# Design review: a nanobody against a RanBP2-type domain-containing protein

The starting design was a 121-residue nanobody modelled against the strands and helices of a RanBP2-type domain-containing protein from a Marinimicrobia bacterium.

Target: MNYQLIYKAANSHEAHFIQGLLKRRSIKSQLLGENLSIAIGELPIEAMQVDILVPKNQLPESEKIISNYEKNLSLDNQDREWKCEKCNKLNPFNFDICWNCKQ

Starting nanobody: QVQLQESGGGLVQPGGSLRLSCAASGGDFGDLAMSWVRQAPGEGREWVSSIYASGRNRFYADSVKGRFTIARDNVKNTLYLLMDSLKSDDTAVYYCAKGRYIFNIEEYSHWGQGTQVTVSS

In silico complex, binder last:
């Protein structure tokens, strides 16, 4: 079965939420990396990510679901942005440095 | 119908930096996955980087990982590519694009006109 990476979830909770959205449209997603993150317990944030894969023949419908999820997530993150003190650009909460001036 | 216009290219020495911009108009920028693709003279198109609508999920080709940063400003409807530690192999025309699948450039539906980046001593 041919599967395609479509999203990198920040943690297992987000991964299962997105998998639920996909399941409502009868999309059989697979999660990679979930059990390793749970078993180890003290990994860097990047190692806690869970890859979400979908069948290649279901990519068009999967992209619509991901696009909608990302749009709604963008609205939620508006209150969780930080402003760069140098250039005054708003940065998403999960950026370590300013995307505009790299500081 | 989204329209895309790149800018910020130029001539730079190896090790230098550039910031590319892609201004989007005529469509809903904020709910689009966006990508940078480059094409060197005589070569095929090479996917460089992609970012989902929220800006949280970012993907890079191995050839640029650690040196390039993709970002987006959904208020200004602008996509960026911050390029550091530039090498001669980075010389290419850089395009911003919209596609259904971020890893399948053959199906990207909207493209900008491109901006030239030249890295030479």
């Amino acid at each position: 079965m041919n599967y395609q990476l479509i999203y990198k979830a920040a943690n297992s909770h987000e991964a299962h939420f997105i998998q639920g959205l996909l399941k409502r449209r009868s999309i059989k997603s697979q999660l990679l990396g979930e059990n390793l993150s749970i078993a180890i317990g003290e990994l860097p944030i990047e190692a806690m990510q869970v890859d979400i894969l979908v069948p290649k023949n279901q990519l068009p419908e999967s992209e619509k679901i991901i696009s909608n999820y990302e749009k709604n997530l963008s609205l939620d993150n508006q209150d969780r942005e930080w402003k760069c003190e140098k250039c005054n650009k708003l940065n998403p909460f999960n950026f370590d440095i300013c995307w505009n001036c790299k500081q | 119908q989204v329209q895309l216009q790149e800018s910020g290219g130029g001539l730079v020495q190896p090790g230098g930096s550039l910031r590319l911009s892609c201004a989007a108009s005529g469509g809903d920028f904020g709910d689009l996955a966006m990508s940078w693709v480059r094409q060197a003279p005589g070569e095929g198109r090479e996917w460089v980087s992609s970012i989902y609508a929220s800006g949280r999920n970012r993907f890079y080709a191995d050839s640029v990982k650690g040196r390039f940063t993709i970002a987006r400003d959904n208020v200004k409807n602008t996509l960026y590519l911050l390029m550091d530690s530039l090498k001669s192999d980075d010389t290419a025309v850089y395009y911003c694009a919209k596609g259904r699948y971020i890893f399948n450039i053959e199906e990207y539906s909207h493209w900008g006109q491109g901006t030239q980046v030249t890295v030479s001593s």

Numbering is sequential along each chain, not an antibody scheme. All structures and binding changes were computed, and none was checked by experiment.

CDR2 supplied the core of the interface. Its Tyr52 and Asn57 hydrogen-bonded to the target backbone at Ile6 and Lys8 respectively, Ser54 to target Glu70, and Arg56 formed a salt bridge with target Glu14. CDR1 met target Lys71, CDR3 reached target Pro60, and the framework lay against target Phe95, Trp99 and Lys102.

## 1. N57R/I105P

The N57R/I105P mutant ranked lower than the start, which was retained. Binder Asn57 had rested against target Tyr7 and Lys8, while Ile105 in CDR3 had no consistent contact. Arginine may be too long to replace asparagine beside that strand, but the mutant could not be placed reliably and neither mutation was tested alone.

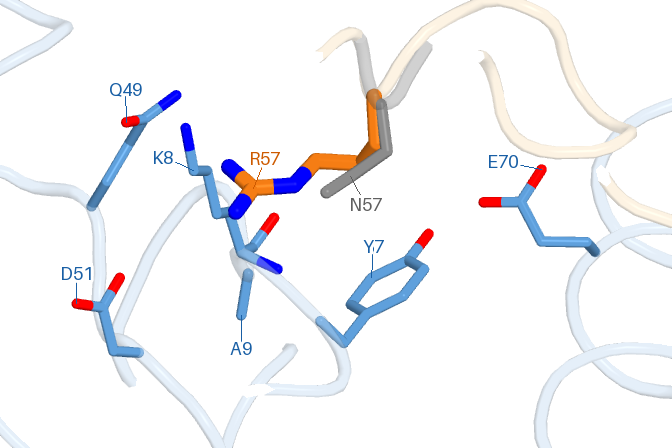
N57R is laid onto the earlier pose, with the old side chain gray, the new one orange, and target residues including Tyr7 and Lys8 blue. Each close-up shows one of several predicted models, with close polar atoms joined by dashes; a bond that most other predictions lack is treated as absent in the text.

## 2. R100P

R100P brought a predicted gain and became the best design so far. In CDR3, Arg100 had grazed target Glu63, whereas proline grazed Ser67, and binder Tyr101 lost contact with target Pro60. These contacts do not explain the gain; proline may favor a useful loop shape.

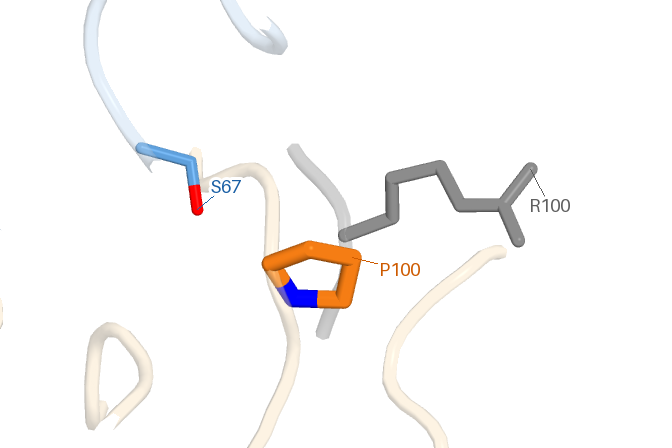
R100P is shown beside target Ser67, with the old binder laid onto the new pose.

## 3. R58E/I102L

Predicted binding was weaker with R58E/I102L. Binder Glu58 kept the backbone hydrogen bond to target Lys8 but lost arginine's hydrogen bond to Asn94 and salt bridge with Asp96. Binder Leu102 preserved the backbone bond to target Glu63. That points toward position 58, although the pair was not separated.

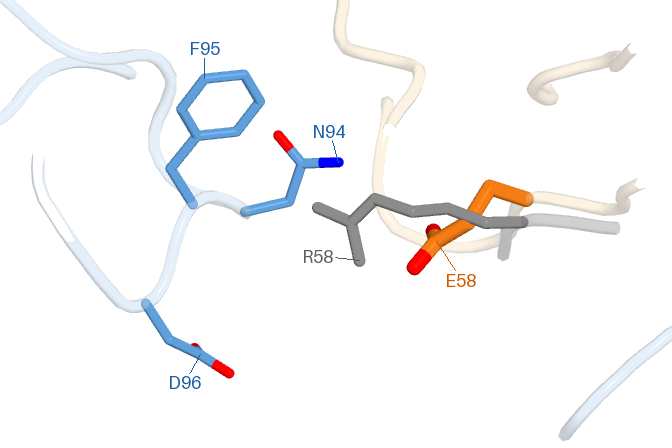
R58E is shown with target Asn94, Phe95 and Asp96.

## 4. I51H/A53Q/G55H

I51H/A53Q/G55H was predicted to be severely damaging. In CDR2, Ile51 had made no lasting contact, Ala53 had met target Glu70 and Ser74, and Gly55 had brushed Glu70 and Asn94. Larger side chains may crowd this turn, but no dependable pose emerged to show it.

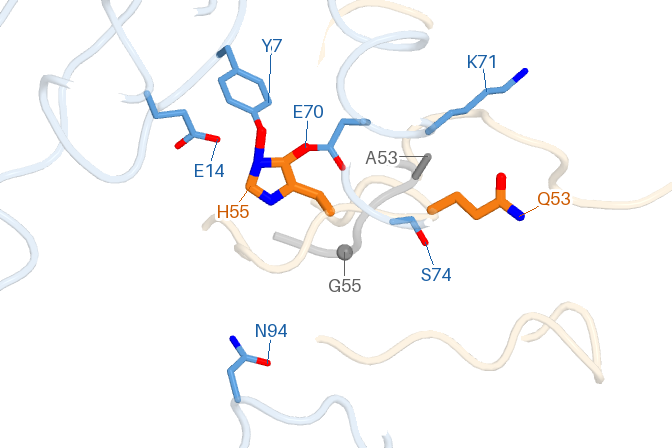
G55H and A53Q appear among target residues including Glu70, Ser74 and Asn94.

## 5. L32Y/F103Y

L32Y/F103Y ranked about level with the best design so far and was not kept. Binder Phe103 had lain against target Gln4, Ile6, Leu59 and Glu63; tyrosine instead hydrogen-bonded to Gln4 and the Leu5 backbone. Binder position 32 lost its faint contact with target Ser67. The new polar bonds may simply have offset the lost contacts.

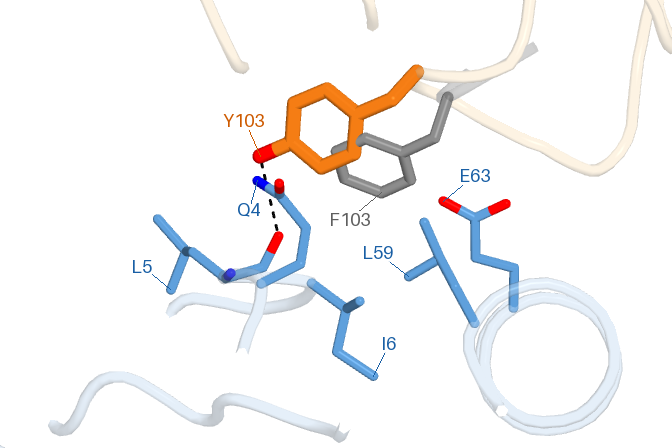
F103Y is shown with target Gln4, Leu5, Ile6, Leu59 and Glu63.

## 6. R56Y

R56Y produced a predicted loss. Binder Arg56 had paired with target Glu14 and leaned on Leu73, whereas tyrosine hydrogen-bonded to Asn77 and Arg80 and met Phe93. The neutral ring's new partners apparently did not make up for those of the flexible, charged arginine.

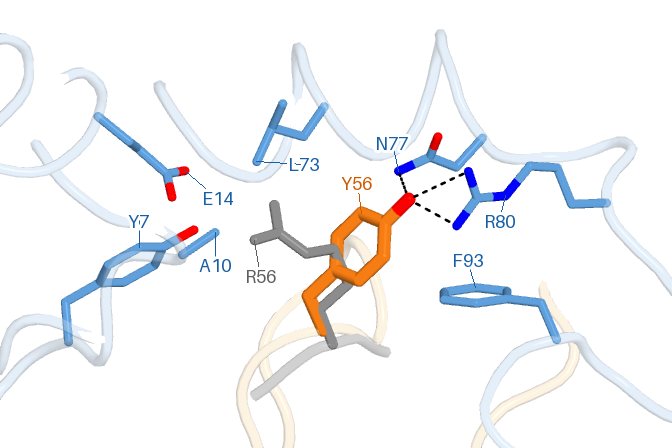
R56Y appears with target residues including Glu14, Leu73, Asn77 and Arg80.

## 7. R58L

The R58L mutant was expected to be a much weaker binder. Leucine lay against target Asn94, but the hydrogen bonds to Lys8 and Asn94 and the salt bridge with Asp96 disappeared, along with some framework contacts. A new salt bridge from binder Asp31 to target Lys71 did not compensate. A hydrophobic side chain seems poorly suited to these polar surroundings.

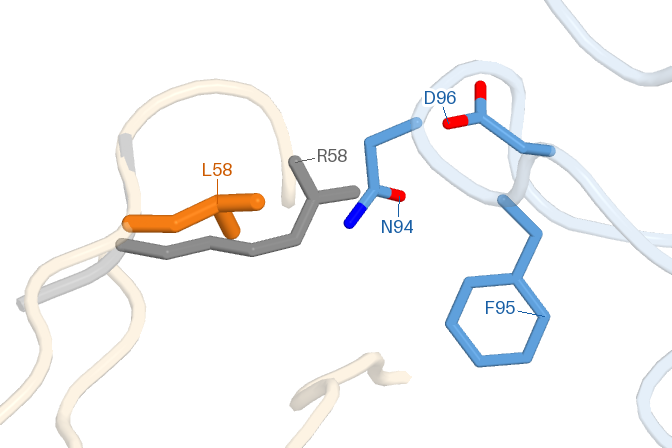
R58L is shown near target Asn94, Phe95 and Asp96.

## 8. S54M

S54M was predicted to be tolerated, with no clear gain, and serine stayed. Methionine kept the backbone hydrogen bond to target Glu70 and traded the hydroxyl's bond for broader contact with Glu70, Ser74 and Phe93. Binder Arg56 gained bonds to target Tyr7 and Glu70 while some framework contacts vanished, so the changes may have cancelled.

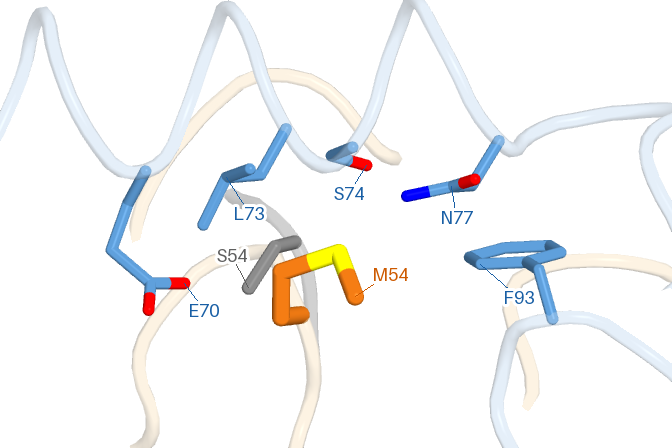
S54M appears with target Glu70, Leu73, Ser74, Asn77 and Phe93.

## 9. R56N/N57Y/P100Q

R56N/N57Y/P100Q ranked far lower. It replaced the arginine paired with target Glu14, the asparagine bonded to the target Lys8 backbone, and the proline adopted earlier. Any of these could have mattered, and the modelled placement was too uncertain to reveal new contacts.

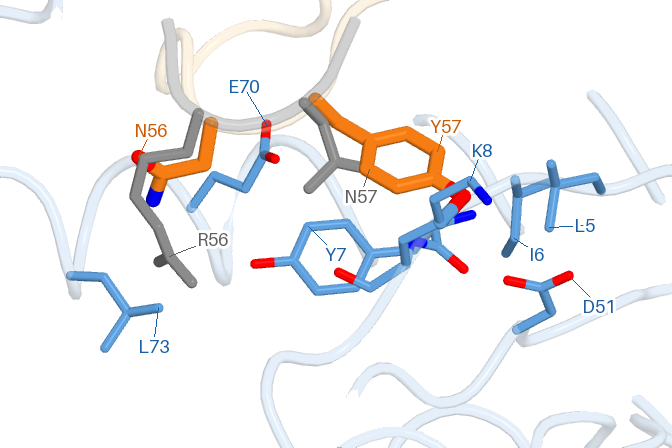
N57Y and R56N are shown with target residues including Tyr7, Lys8 and Leu73.

## 10. D31E/F103I

Predicted binding was stronger with D31E/F103I, and both mutations joined R100P in the best design so far. In CDR1, Glu31 added a salt bridge with target Lys71, plausibly through its longer reach. Binder Ile103 gave up phenylalanine's broad contact and only skimmed target Glu63. Elsewhere in CDR3, Pro100 settled against Glu63, while Ile102 gained contact with target Ile6 and lost its backbone bond to Glu63. Neither mutation can be credited alone.

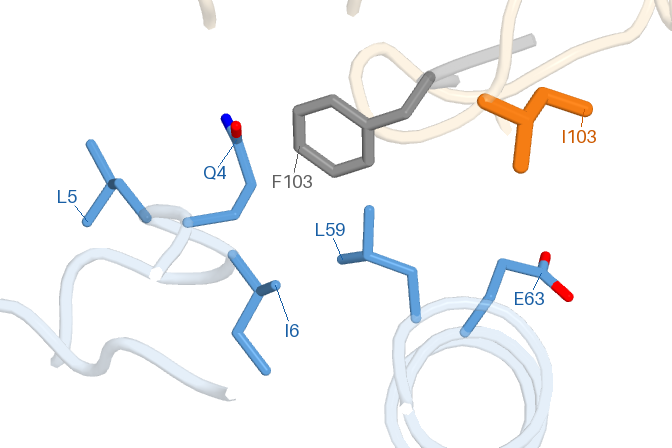
F103I is shown with target Gln4, Leu5, Ile6, Leu59 and Glu63.

## 11. E31D/R58T/I103Y

A predicted loss followed E31D/R58T/I103Y. Binder Asp31 lost the salt bridge with target Lys71, and Thr58 kept only the backbone bond to target Lys8. Binder Tyr103 again hydrogen-bonded to target Gln4 and Leu5, which apparently could not offset the missing charge pairs.

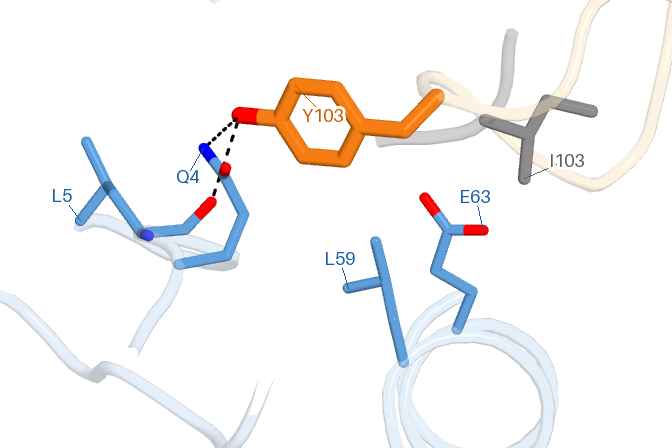
I103Y appears with target Gln4, Leu5, Leu59 and Glu63.

## 12. L32Y/R58D/N104R

L32Y/R58D/N104R was predicted to be advantageous, and all three mutations were carried forward. Binder Asp58 gave up target Asn94 and Asp96 but kept the backbone bond to Lys8 and added a salt bridge with it. Glutamate had not formed that bridge in mutant 3, suggesting that length matters as well as charge. Binder Tyr32 and Arg104, like their predecessors, had no persistent target contact, but may have contributed indirectly.

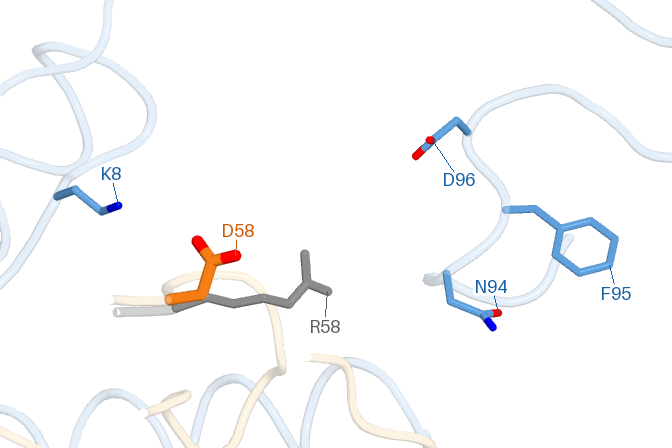
R58D is shown with target Lys8, Asn94, Phe95 and Asp96.

## 13. E31D/Y32L

The reversions E31D/Y32L caused a large predicted loss. Binder Asp31 lost the salt bridge and only brushed target Lys71 and Ser67, Leu32 grazed Ser67, and binder Ala53 lost its backbone bond to target Glu70. This again suggests that glutamate's reach matters, although Tyr32 might also support the shape of CDR1.

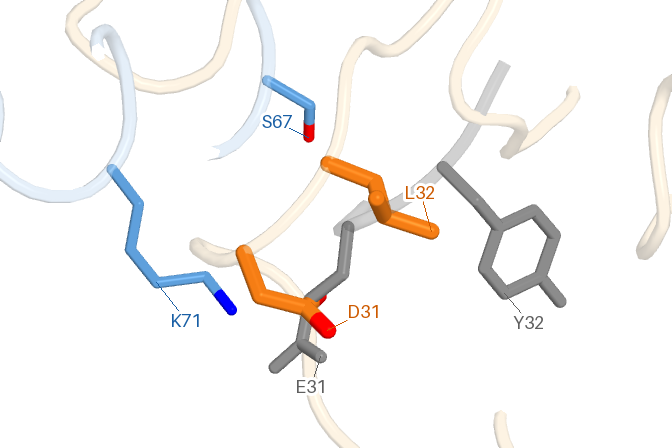
E31D and Y32L appear beside target Ser67 and Lys71.

## 14. I102N/I103R

I102N/I103R ranked lower than the best design so far. Binder Asn102 stayed against target Glu63 but lost Ile6, and Arg103 lost isoleucine's light contact with Glu63 despite its complementary charge. Losing the hydrophobic contact with Ile6 is a plausible cause.

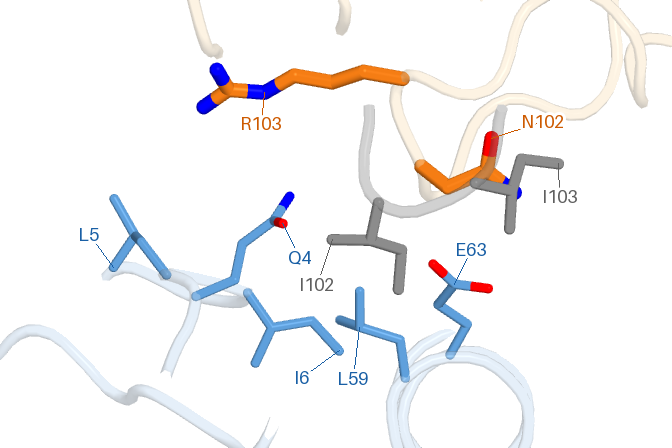
I102N and I103R are shown with target residues including Ile6 and Glu63.

## 15. D58S/P100R/Y101F

With D58S/P100R/Y101F, predicted binding was far weaker. Binder Ser58 lost the salt bridge and backbone bond to target Lys8, and the pose shifted. Phe101, like tyrosine, only skimmed target Gln4 and Leu5. Binder Arg100 gained a salt bridge with target Glu63 and a hydrogen bond to Ser67, showing that attractive local bonds can accompany a lower-ranked interface.

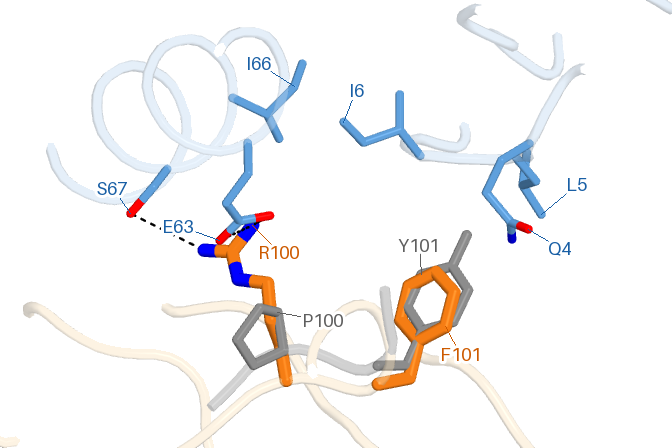
P100R and Y101F appear with target residues including Gln4, Leu5, Glu63 and Ser67.

## 16. R56H/Y101T

R56H/Y101T was expected to give a weaker binder. Binder Arg56, by now without its Glu14 salt bridge, had still rested on target Leu73; histidine only grazed Leu73, Asn77 and Phe93. Thr101 exchanged faint contact with target Gln4 and Leu5 for faint contact with Glu63, and binder Ala53 lost its backbone bond to target Glu70. A looser CDR2 fit may be responsible, though both mutations could have contributed.

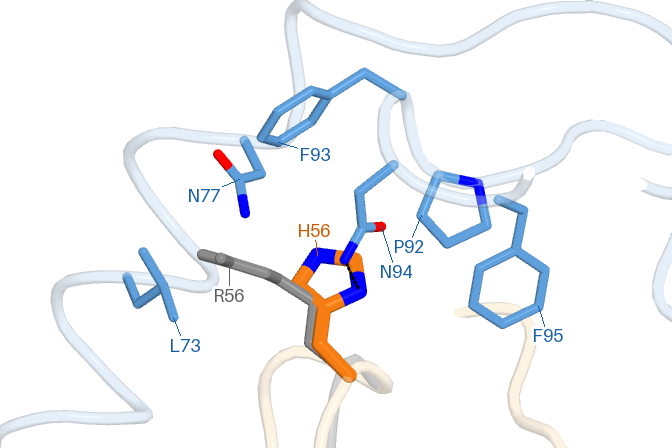
R56H is shown near target Leu73, Asn77 and Phe93, with the old binder laid onto the new pose.

## The final design

Mutant 12 was the overall best, carrying D31E/L32Y/R58D/R100P/F103I/N104R. It ranked far higher than the start, and its interface was predicted with moderate confidence.

Final nanobody: QVQLQESGGGLVQPGGSLRLSCAASGGDFGEYAMSWVRQAPGEGREWVSSIYASGRNDFYADSVKGRFTIARDNVKNTLYLLMDSLKSDDTAVYYCAKGPYIIRIEEYSHWGQGTQVTVSS

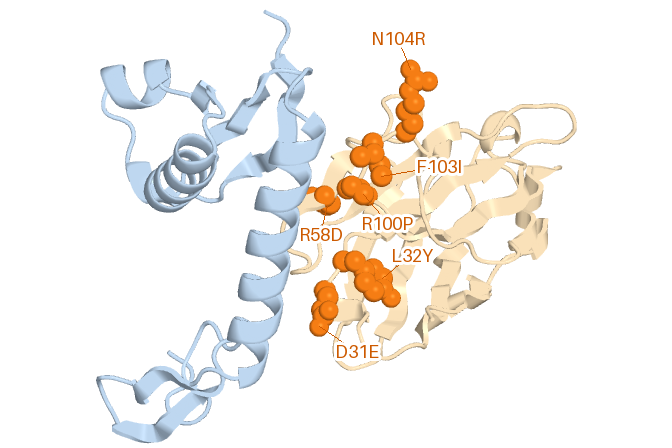
The final complex is shown with the target pale blue, the binder pale orange, and side chains that differ from the start as orange spheres.

## What this target wants

The predictions favored a CDR2 that bridges the target's strand and helix. Binder Tyr52 and Asn57 supplied hydrogen bonds to the strand backbone, aromatic Phe59 covered target Leu5 and Lys8, and Ala53, Ser54 and Arg56 met the helix around Glu70 and Leu73. Methionine was tolerated at 54.

They also favored designs with acidic side chains matched to target lysines: Glu31 for Lys71 and Asp58 for Lys8, with Tyr32 alongside, although none was isolated. In CDR3, the preference was for Pro100 by target Glu63 and hydrophobic Ile102 against target Ile6.

The clearest substitutions to avoid were leucine at binder position 58 and tyrosine at 56. Combined mutations also argued against bulk at 53, 55 and 57, shortening Glu31, and polar residues at both 102 and 103.